# Reshaping a nanobody against a DUF721 domain-containing protein

The nanobody covers a largely helical surface of its target, a DUF721 domain-containing protein from a candidate division Zixibacteria bacterium. Aromatic and aliphatic side chains share this surface with glutamines and several charged residues.

Target sequence: MAREPEKIGGLIAGYLDKLGFSSRLGKQEAVLHWSEIVGPRIAQETQAVRIDGDTLVVKVTQAAWRQQLSFLKGELLAKLDSKLEKGCIKDIRFI

Starting nanobody: QVQLQESGGGLVQAGSSLRLACAATGSTFTIEVMGWYRQAPGKQRGMVAIISKDLDTAYADSVKGRFTISRDNAKNTVYLQMNSLKPEDTATYYCHAIYLRNLRDPLILTDYWGQGTQVTVSS

Structure prediction before any mutation:
């Protein structure tokens, strides 16, 4: 099984990305990893859509869940902080 | 595991009051959000009122000023005081509870529904 040269040489590229793009990767990781962070039940009802400044925009499939999730916002932000660069997401807006 | 038992529904005349109660049994820890939803025939289930463990509340516009939600955390019980009832309030009222475990990866949310209690408001 051949090793992929770009992945092995990617230690330097990964280091440079962390140095130059860490805040941007942290925010994009919130969108990419939303389901992993919030778990299957919340992921079933939601979709992380984009970042708006420091705010994660989350689409909620059923309007009834929007208010429920608003009450859980503090817990959701705390879980995001545990997985991402602390403070890179300061709020969640449910649409 | 958690079971929700509603009580207090019934048939009343317009202008009357009712108090609904919902006790959560089988829970040993935090119920993050408890609340009441209602569904009239042919309609979708809609939020009436919800209350967090910290007693923050939210109400549907149609019930503001007439309904009051409260909870007794020691009894894991949520109440809905319904005053000035109107025929439009006629529905099956469902208790809903959210249990959240945030010490795990991923975050675990489980929600529970009651069987529903009928409220009928006659003119």

Numbering runs sequentially along each chain, without an antibody scheme. Nothing here is measured: the structures are predicted, and each outcome is called from a computed interface score.

At the start, the binder's CDR1 and CDR2 gather around target Phe71, and its framework Tyr37 hydrogen bonds to target Gln68. CDR3 spreads across the target from Arg41 and Trp65 to Lys79 and Lys83. Every replacement is in the binder, and each variant is built on and compared with the incumbent, the best design so far.

## Ile50 to valine, Leu109 to aspartate

With valine in place of Ile50 and aspartate in place of Leu109, predicted binding is far weaker. Ile50 lies against target Gln67, Gln68 and Phe71, and Leu109 against target Arg41, Ile42 and Trp65. The variant cannot be placed reliably, but burying a carboxylate in that second, largely nonpolar site is a plausible cost.

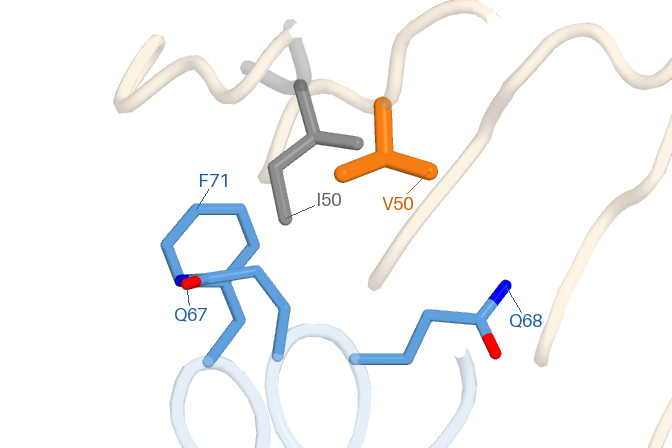
Valine (orange) in place of Ile50 (gray), with target Gln67, Gln68 and Phe71 in blue. The close-ups each come from a single predicted structure, whose polar contacts are dashed; the text goes by what most predictions agree on, which may be fewer bonds.

## Pro106 to glycine, Asp111 to glutamate

Glycine in place of Pro106, with glutamate in place of Asp111, is expected to enhance affinity, and this variant becomes the incumbent. The proline rests on target Gly39, whereas glycine only grazes target Glu36, Ile37 and Lys79. Glu111 keeps the aspartate's salt bridge to target Arg41 and its contact with target Trp65.

Nearby, the backbone hydrogen bond of binder Arg104 moves from target Lys79 to Lys83, the binder's Leu103 backbone takes up Lys79, and binder Asp105 loses its bridge to Lys83. A more flexible loop or a longer acid could account for the gain.

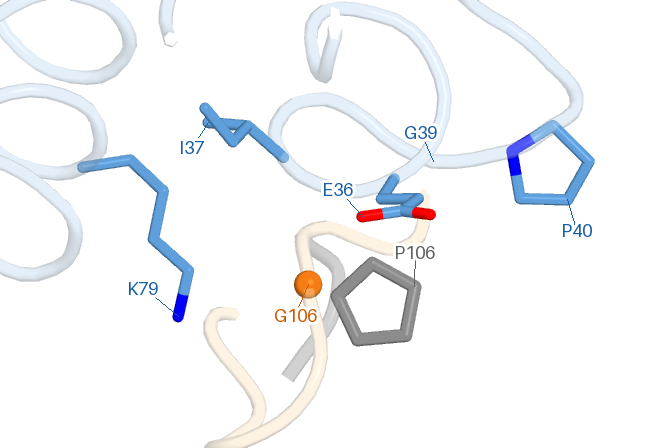
Glycine in place of Pro106, near target Glu36, Ile37, Gly39 and Lys79.

## Thr57 to valine

Valine in place of Thr57 leaves predicted binding about the same and is not kept. Both residues merely brush target Phe71, so exchanging a hydroxyl for a methyl presumably matters little.

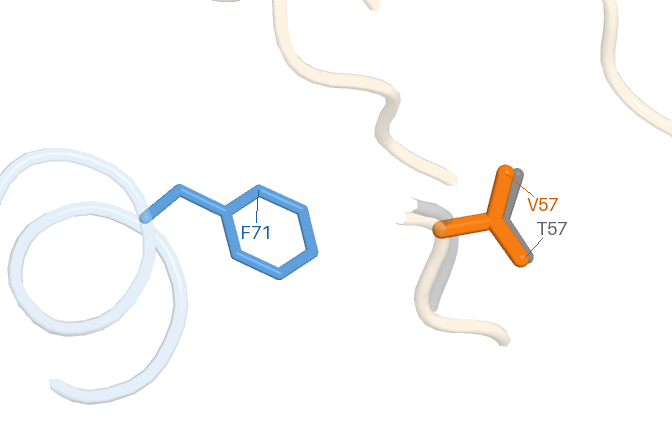
Valine in place of Thr57, beside target Phe71.

## Glu32 to aspartate, Thr57 to lysine, Leu100 to phenylalanine, Glu111 to aspartate

This variant has aspartate in place of both Glu32 and Glu111, lysine in place of Thr57 and phenylalanine in place of Leu100, and it is far inferior by the score. Asp32 loses target Leu72 yet stays near the like charge of target Glu75, while Asp111 holds target Arg41 but loses Trp65. Lys57 remains peripheral.

Phe100 adds target Ile42 and Leu72 to the leucine's contact with Glu75, but the main-chain hydrogen bond between binder Leu107 and target Ile37 disappears. The ring may displace the loop, although no single replacement can be blamed.

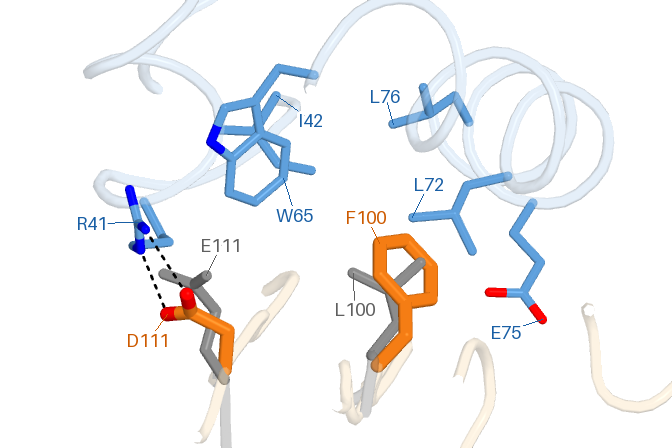
Phenylalanine in place of Leu100 and aspartate in place of Glu111, with target Arg41, Ile42, Trp65, Leu72 and Glu75.

## Ala58 to tryptophan, Leu100 to arginine, Gly106 to tyrosine, Leu107 to valine

Tryptophan in place of Ala58, arginine in place of Leu100, tyrosine in place of Gly106 and valine in place of Leu107 are together predicted to destabilize the complex severely. In the incumbent, Ala58 meets target Gln67, Leu100 meets target Glu75, and Leu107 nestles against target Val38 and Lys79. No dependable arrangement emerges for the variant, so crowding by the three larger residues is only a guess.

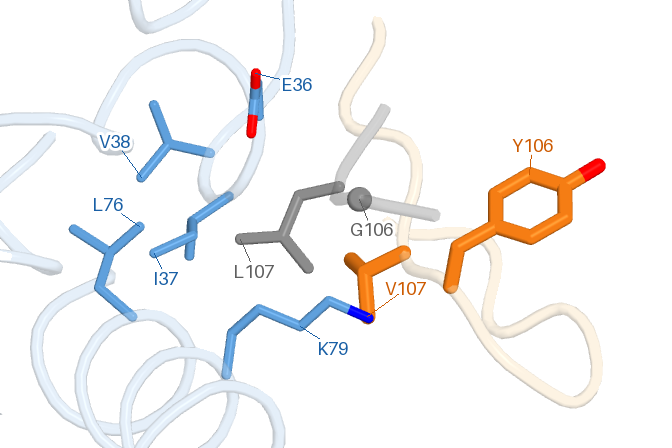
Valine in place of Leu107 and tyrosine in place of Gly106, overlaid on the earlier pose near target Ile37, Val38 and Lys79.

## Lys53 to arginine

Arginine in place of Lys53 is about level by the score, so lysine stays. Each forms a salt bridge with target Glu75, which suggests that either cation serves.

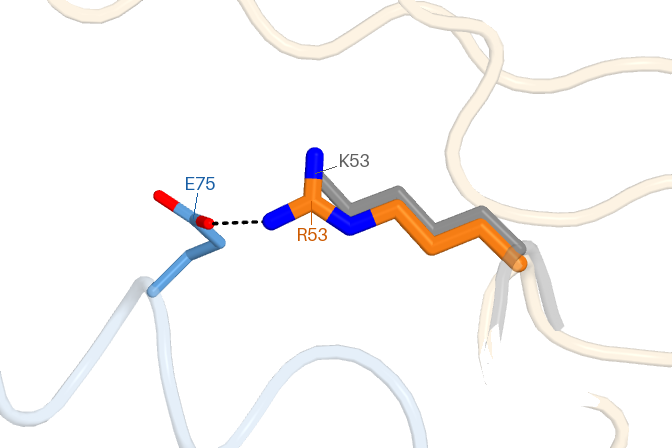
Arginine in place of Lys53, with target Glu75.

## Ile50 to valine

On its own, valine in place of Ile50 is expected to reduce affinity. One carbon smaller, it still touches target Phe71 but no longer reaches Gln67 or Gln68. The loss is milder than when Asp109 accompanies it, implying that the aspartate adds a penalty of its own.

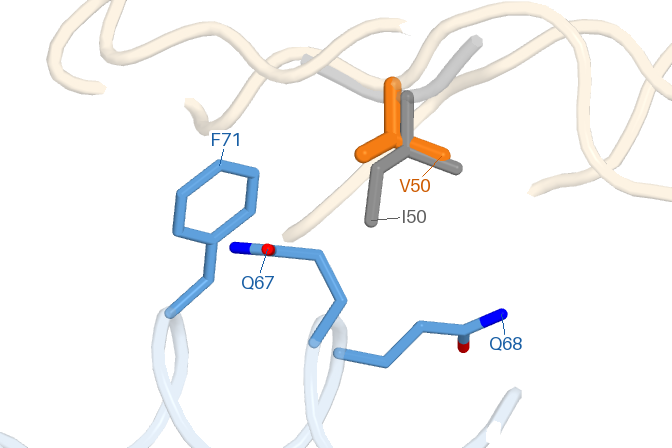
Valine in place of Ile50, facing target Gln67, Gln68 and Phe71.

## Thr57 to proline

Proline in place of Thr57 is predicted to impair binding greatly. The variant has no trustworthy placement, and threonine's marginal contact with target Phe71 cannot explain that. Proline lacks an amide hydrogen and restricts the backbone, so it may distort the strand that presents its CDR2 neighbours.

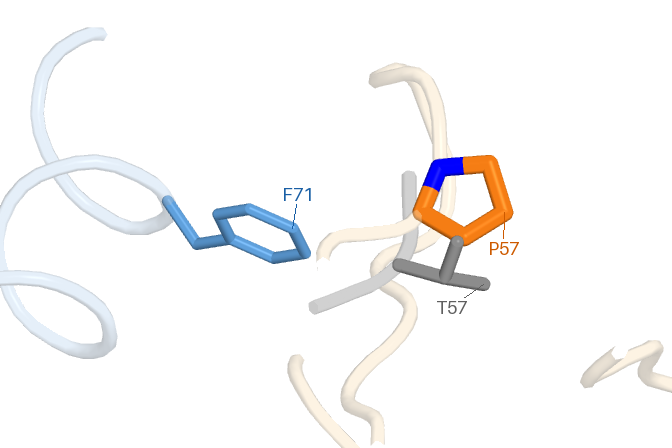
Proline in place of Thr57, near target Phe71.

## Asp56 to valine, Leu109 to isoleucine

With valine in place of Asp56 and isoleucine in place of Leu109, predicted binding is much weaker. Asp56 leans on target Phe71 and Leu109 sits by target Ile42 and Trp65, but the variant's own contacts are too uncertain to read. Both new residues branch close to the backbone, a shape that might fit poorly at either site.

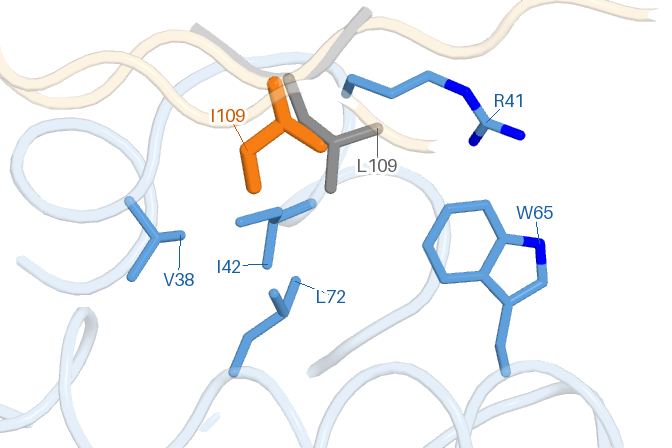
Isoleucine in place of Leu109, overlaid on the earlier pose among target Arg41, Ile42 and Trp65.

## Ile50 to glutamine, Ser52 to arginine

Glutamine in place of Ile50 and arginine in place of Ser52 make a variant that is inferior by the score. Both retain contact with target Phe71, and they add hydrogen bonds: Gln50 to target Gln68, and Arg52 to the Phe71 backbone. However, position 50 stops packing against the target's glutamines, and binder Glu32, Ala58 and Ile98 part from target Leu72, Gln67 and Trp65, respectively. The polar gains apparently do not repay the lost packing.

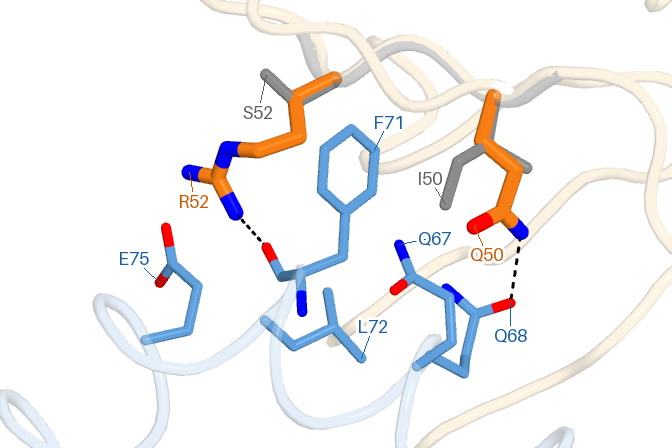
Glutamine in place of Ile50 and arginine in place of Ser52 near target Gln67, Gln68 and Phe71, with the old binder overlaid on the new pose.

## Leu109 to phenylalanine

Phenylalanine in place of Leu109 is expected to reduce affinity sharply. The ring keeps the leucine's partners and also reaches target Leu72. Yet binder Ile98 and Glu111 both come away from target Trp65, and binder Leu107 loses its main-chain bond to target Ile37. The extra bulk seems to prop CDR3 off the surface.

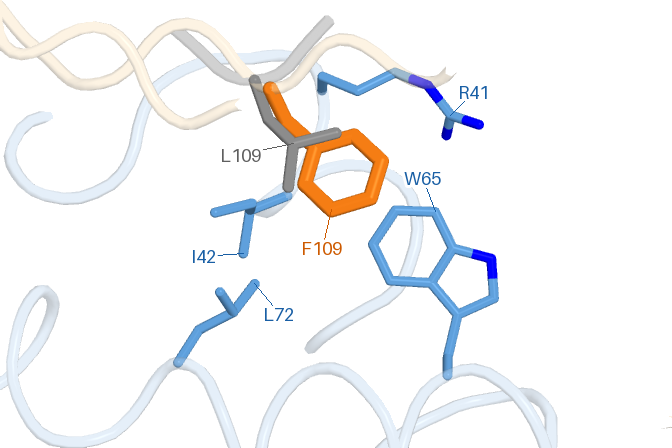
Phenylalanine in place of Leu109, among target Arg41, Ile42, Trp65 and Leu72.

## Val33 to isoleucine

Isoleucine in place of Val33 is predicted to stabilize the complex, and it is carried forward. Valine touches only target Phe71, whereas isoleucine also reaches target Gln68 and Leu72. The added carbon probably fills spare room along the helix without disturbing its neighbours.

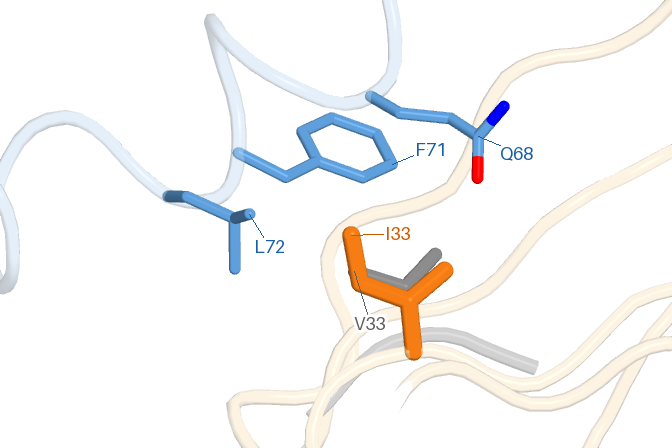
Isoleucine in place of Val33, against target Gln68, Phe71 and Leu72.

## Leu103 to glutamine, Gly106 to tyrosine, Leu107 to phenylalanine, Glu111 to valine

With glutamine in place of Leu103, tyrosine in place of Gly106, phenylalanine in place of Leu107 and valine in place of Glu111, predicted binding is far weaker. No reliable complex is available to inspect. Valine cannot maintain the salt bridge to target Arg41, and two adjacent rings might upset the loop's backbone bonds to target Ile37 and Lys79.

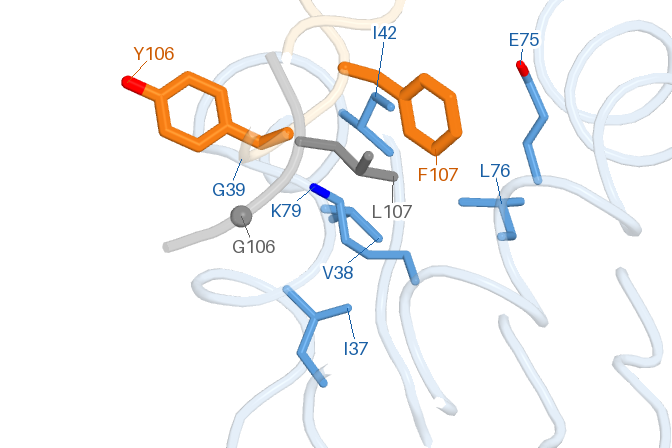
Phenylalanine in place of Leu107 and tyrosine in place of Gly106, near target Ile37, Val38, Leu76 and Lys79.

## Asp56 to glutamate

Glutamate in place of Asp56 has little effect on predicted affinity, and the incumbent stands. Either acid rests against target Phe71, and the longer one finds no new partner.

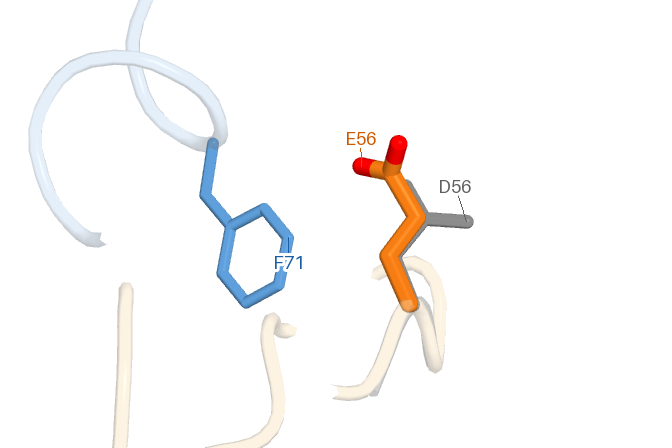
Glutamate in place of Asp56, beside target Phe71.

## Ile33 to valine, Ile108 to glutamate

Valine in place of Ile33, with glutamate in place of Ile108, roughly ties by the score and is not adopted. Val33 gives up target Gln68 and Leu72. Ile108 only skims target Pro40, and Glu108 has no consistent partner, but binder Leu107 gains contact with target Leu76. Since valine is inferior by the score when position 33 alone differs, the glutamate may compensate indirectly.

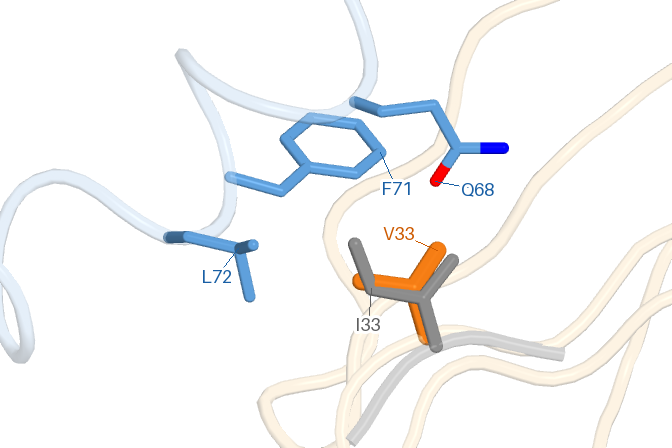
Valine in place of Ile33, with target Gln68, Phe71 and Leu72.

## Arg104 and Leu109 to tyrosine

Tyrosine in place of both Arg104 and Leu109 is predicted to impair binding severely. Tyr104 keeps the backbone bond to target Lys83 and adds one to Lys79, while Tyr109 retains the leucine's contacts and hydrogen bonds to target Gln68. As with Phe109, though, binder Ile98 and Glu111 lose target Trp65, which again points to an oversized residue at 109.

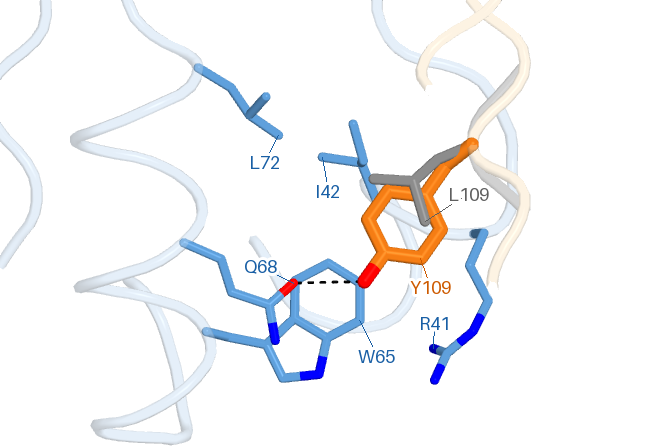
Tyrosine in place of Leu109, among target Arg41, Ile42, Trp65 and Gln68.

## Thr30 to glycine, Glu32 to lysine, Ile98 to leucine, Asn102 to aspartate

Glycine in place of Thr30, lysine in place of Glu32, leucine in place of Ile98 and aspartate in place of Asn102 are jointly predicted to improve binding, and all four are kept. Lys32 turns a like-charge encounter with target Glu75 into a salt bridge while still lying against target Leu72. Asp102 forms a salt bridge to target Lys79, where the incumbent's asparagine makes a hydrogen bond.

Leu98 preserves contact with target Trp65 and Gln68, position 30 has no regular partner before or after, and binder Met47 now meets target Ala64. Better charge pairing is the likeliest explanation, though no replacement is tested alone.

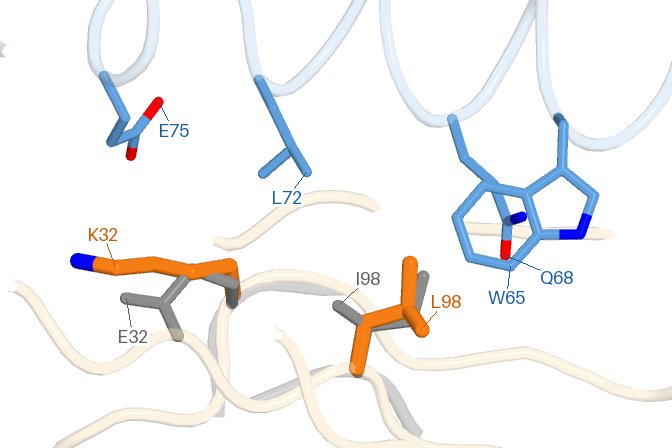
Lysine in place of Glu32 and leucine in place of Ile98, with target Trp65, Gln68, Leu72 and Glu75.

## The resulting design and what the target wants

The best design carries Gly30, Lys32, Ile33, Leu98, Asp102, Gly106 and Glu111. It is far superior to the start by the score, and its interface is predicted with confidence.

Final nanobody: QVQLQESGGGLVQAGSSLRLACAATGSTFGIKIMGWYRQAPGKQRGMVAIISKDLDTAYADSVKGRFTISRDNAKNTVYLQMNSLKPEDTATYYCHALYLRDLRDGLILTEYWGQGTQVTVSS

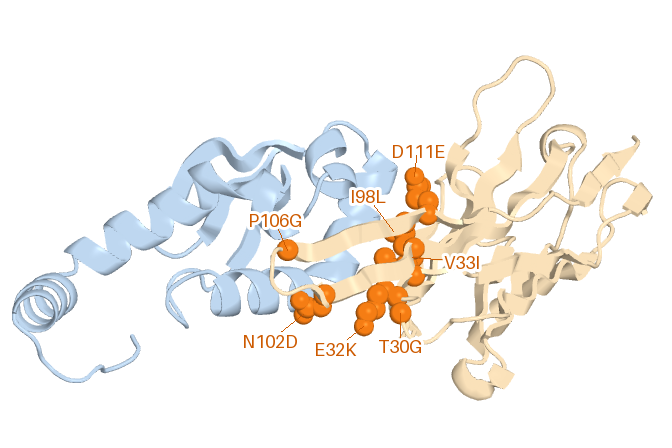
The final complex, with the target pale blue, the binder pale orange and the side chains that differ from the start as orange spheres.

The predictions favor closely fitted aliphatic side chains: isoleucine at binder positions 33 and 50, against target Gln68 and Phe71, and leucine at 109, against target Ile42 and Trp65. Around these they favor complementary charges, on the evidence of combined replacements: lysine at 32 for target Glu75, aspartate at 102 for target Lys79, and glutamate at 111 for target Arg41. The preferred CDR3, with Gly106 and Leu107, offers its backbone to target Ile37, Lys79 and Lys83.

They argue against proline at 57, a smaller or polar residue at 50, and aromatic bulk at 109, where every variant that abandons leucine fares far worse. On this surface, a new contact is not predicted to pay when it costs the packing on target Trp65 or the main-chain bond to target Ile37.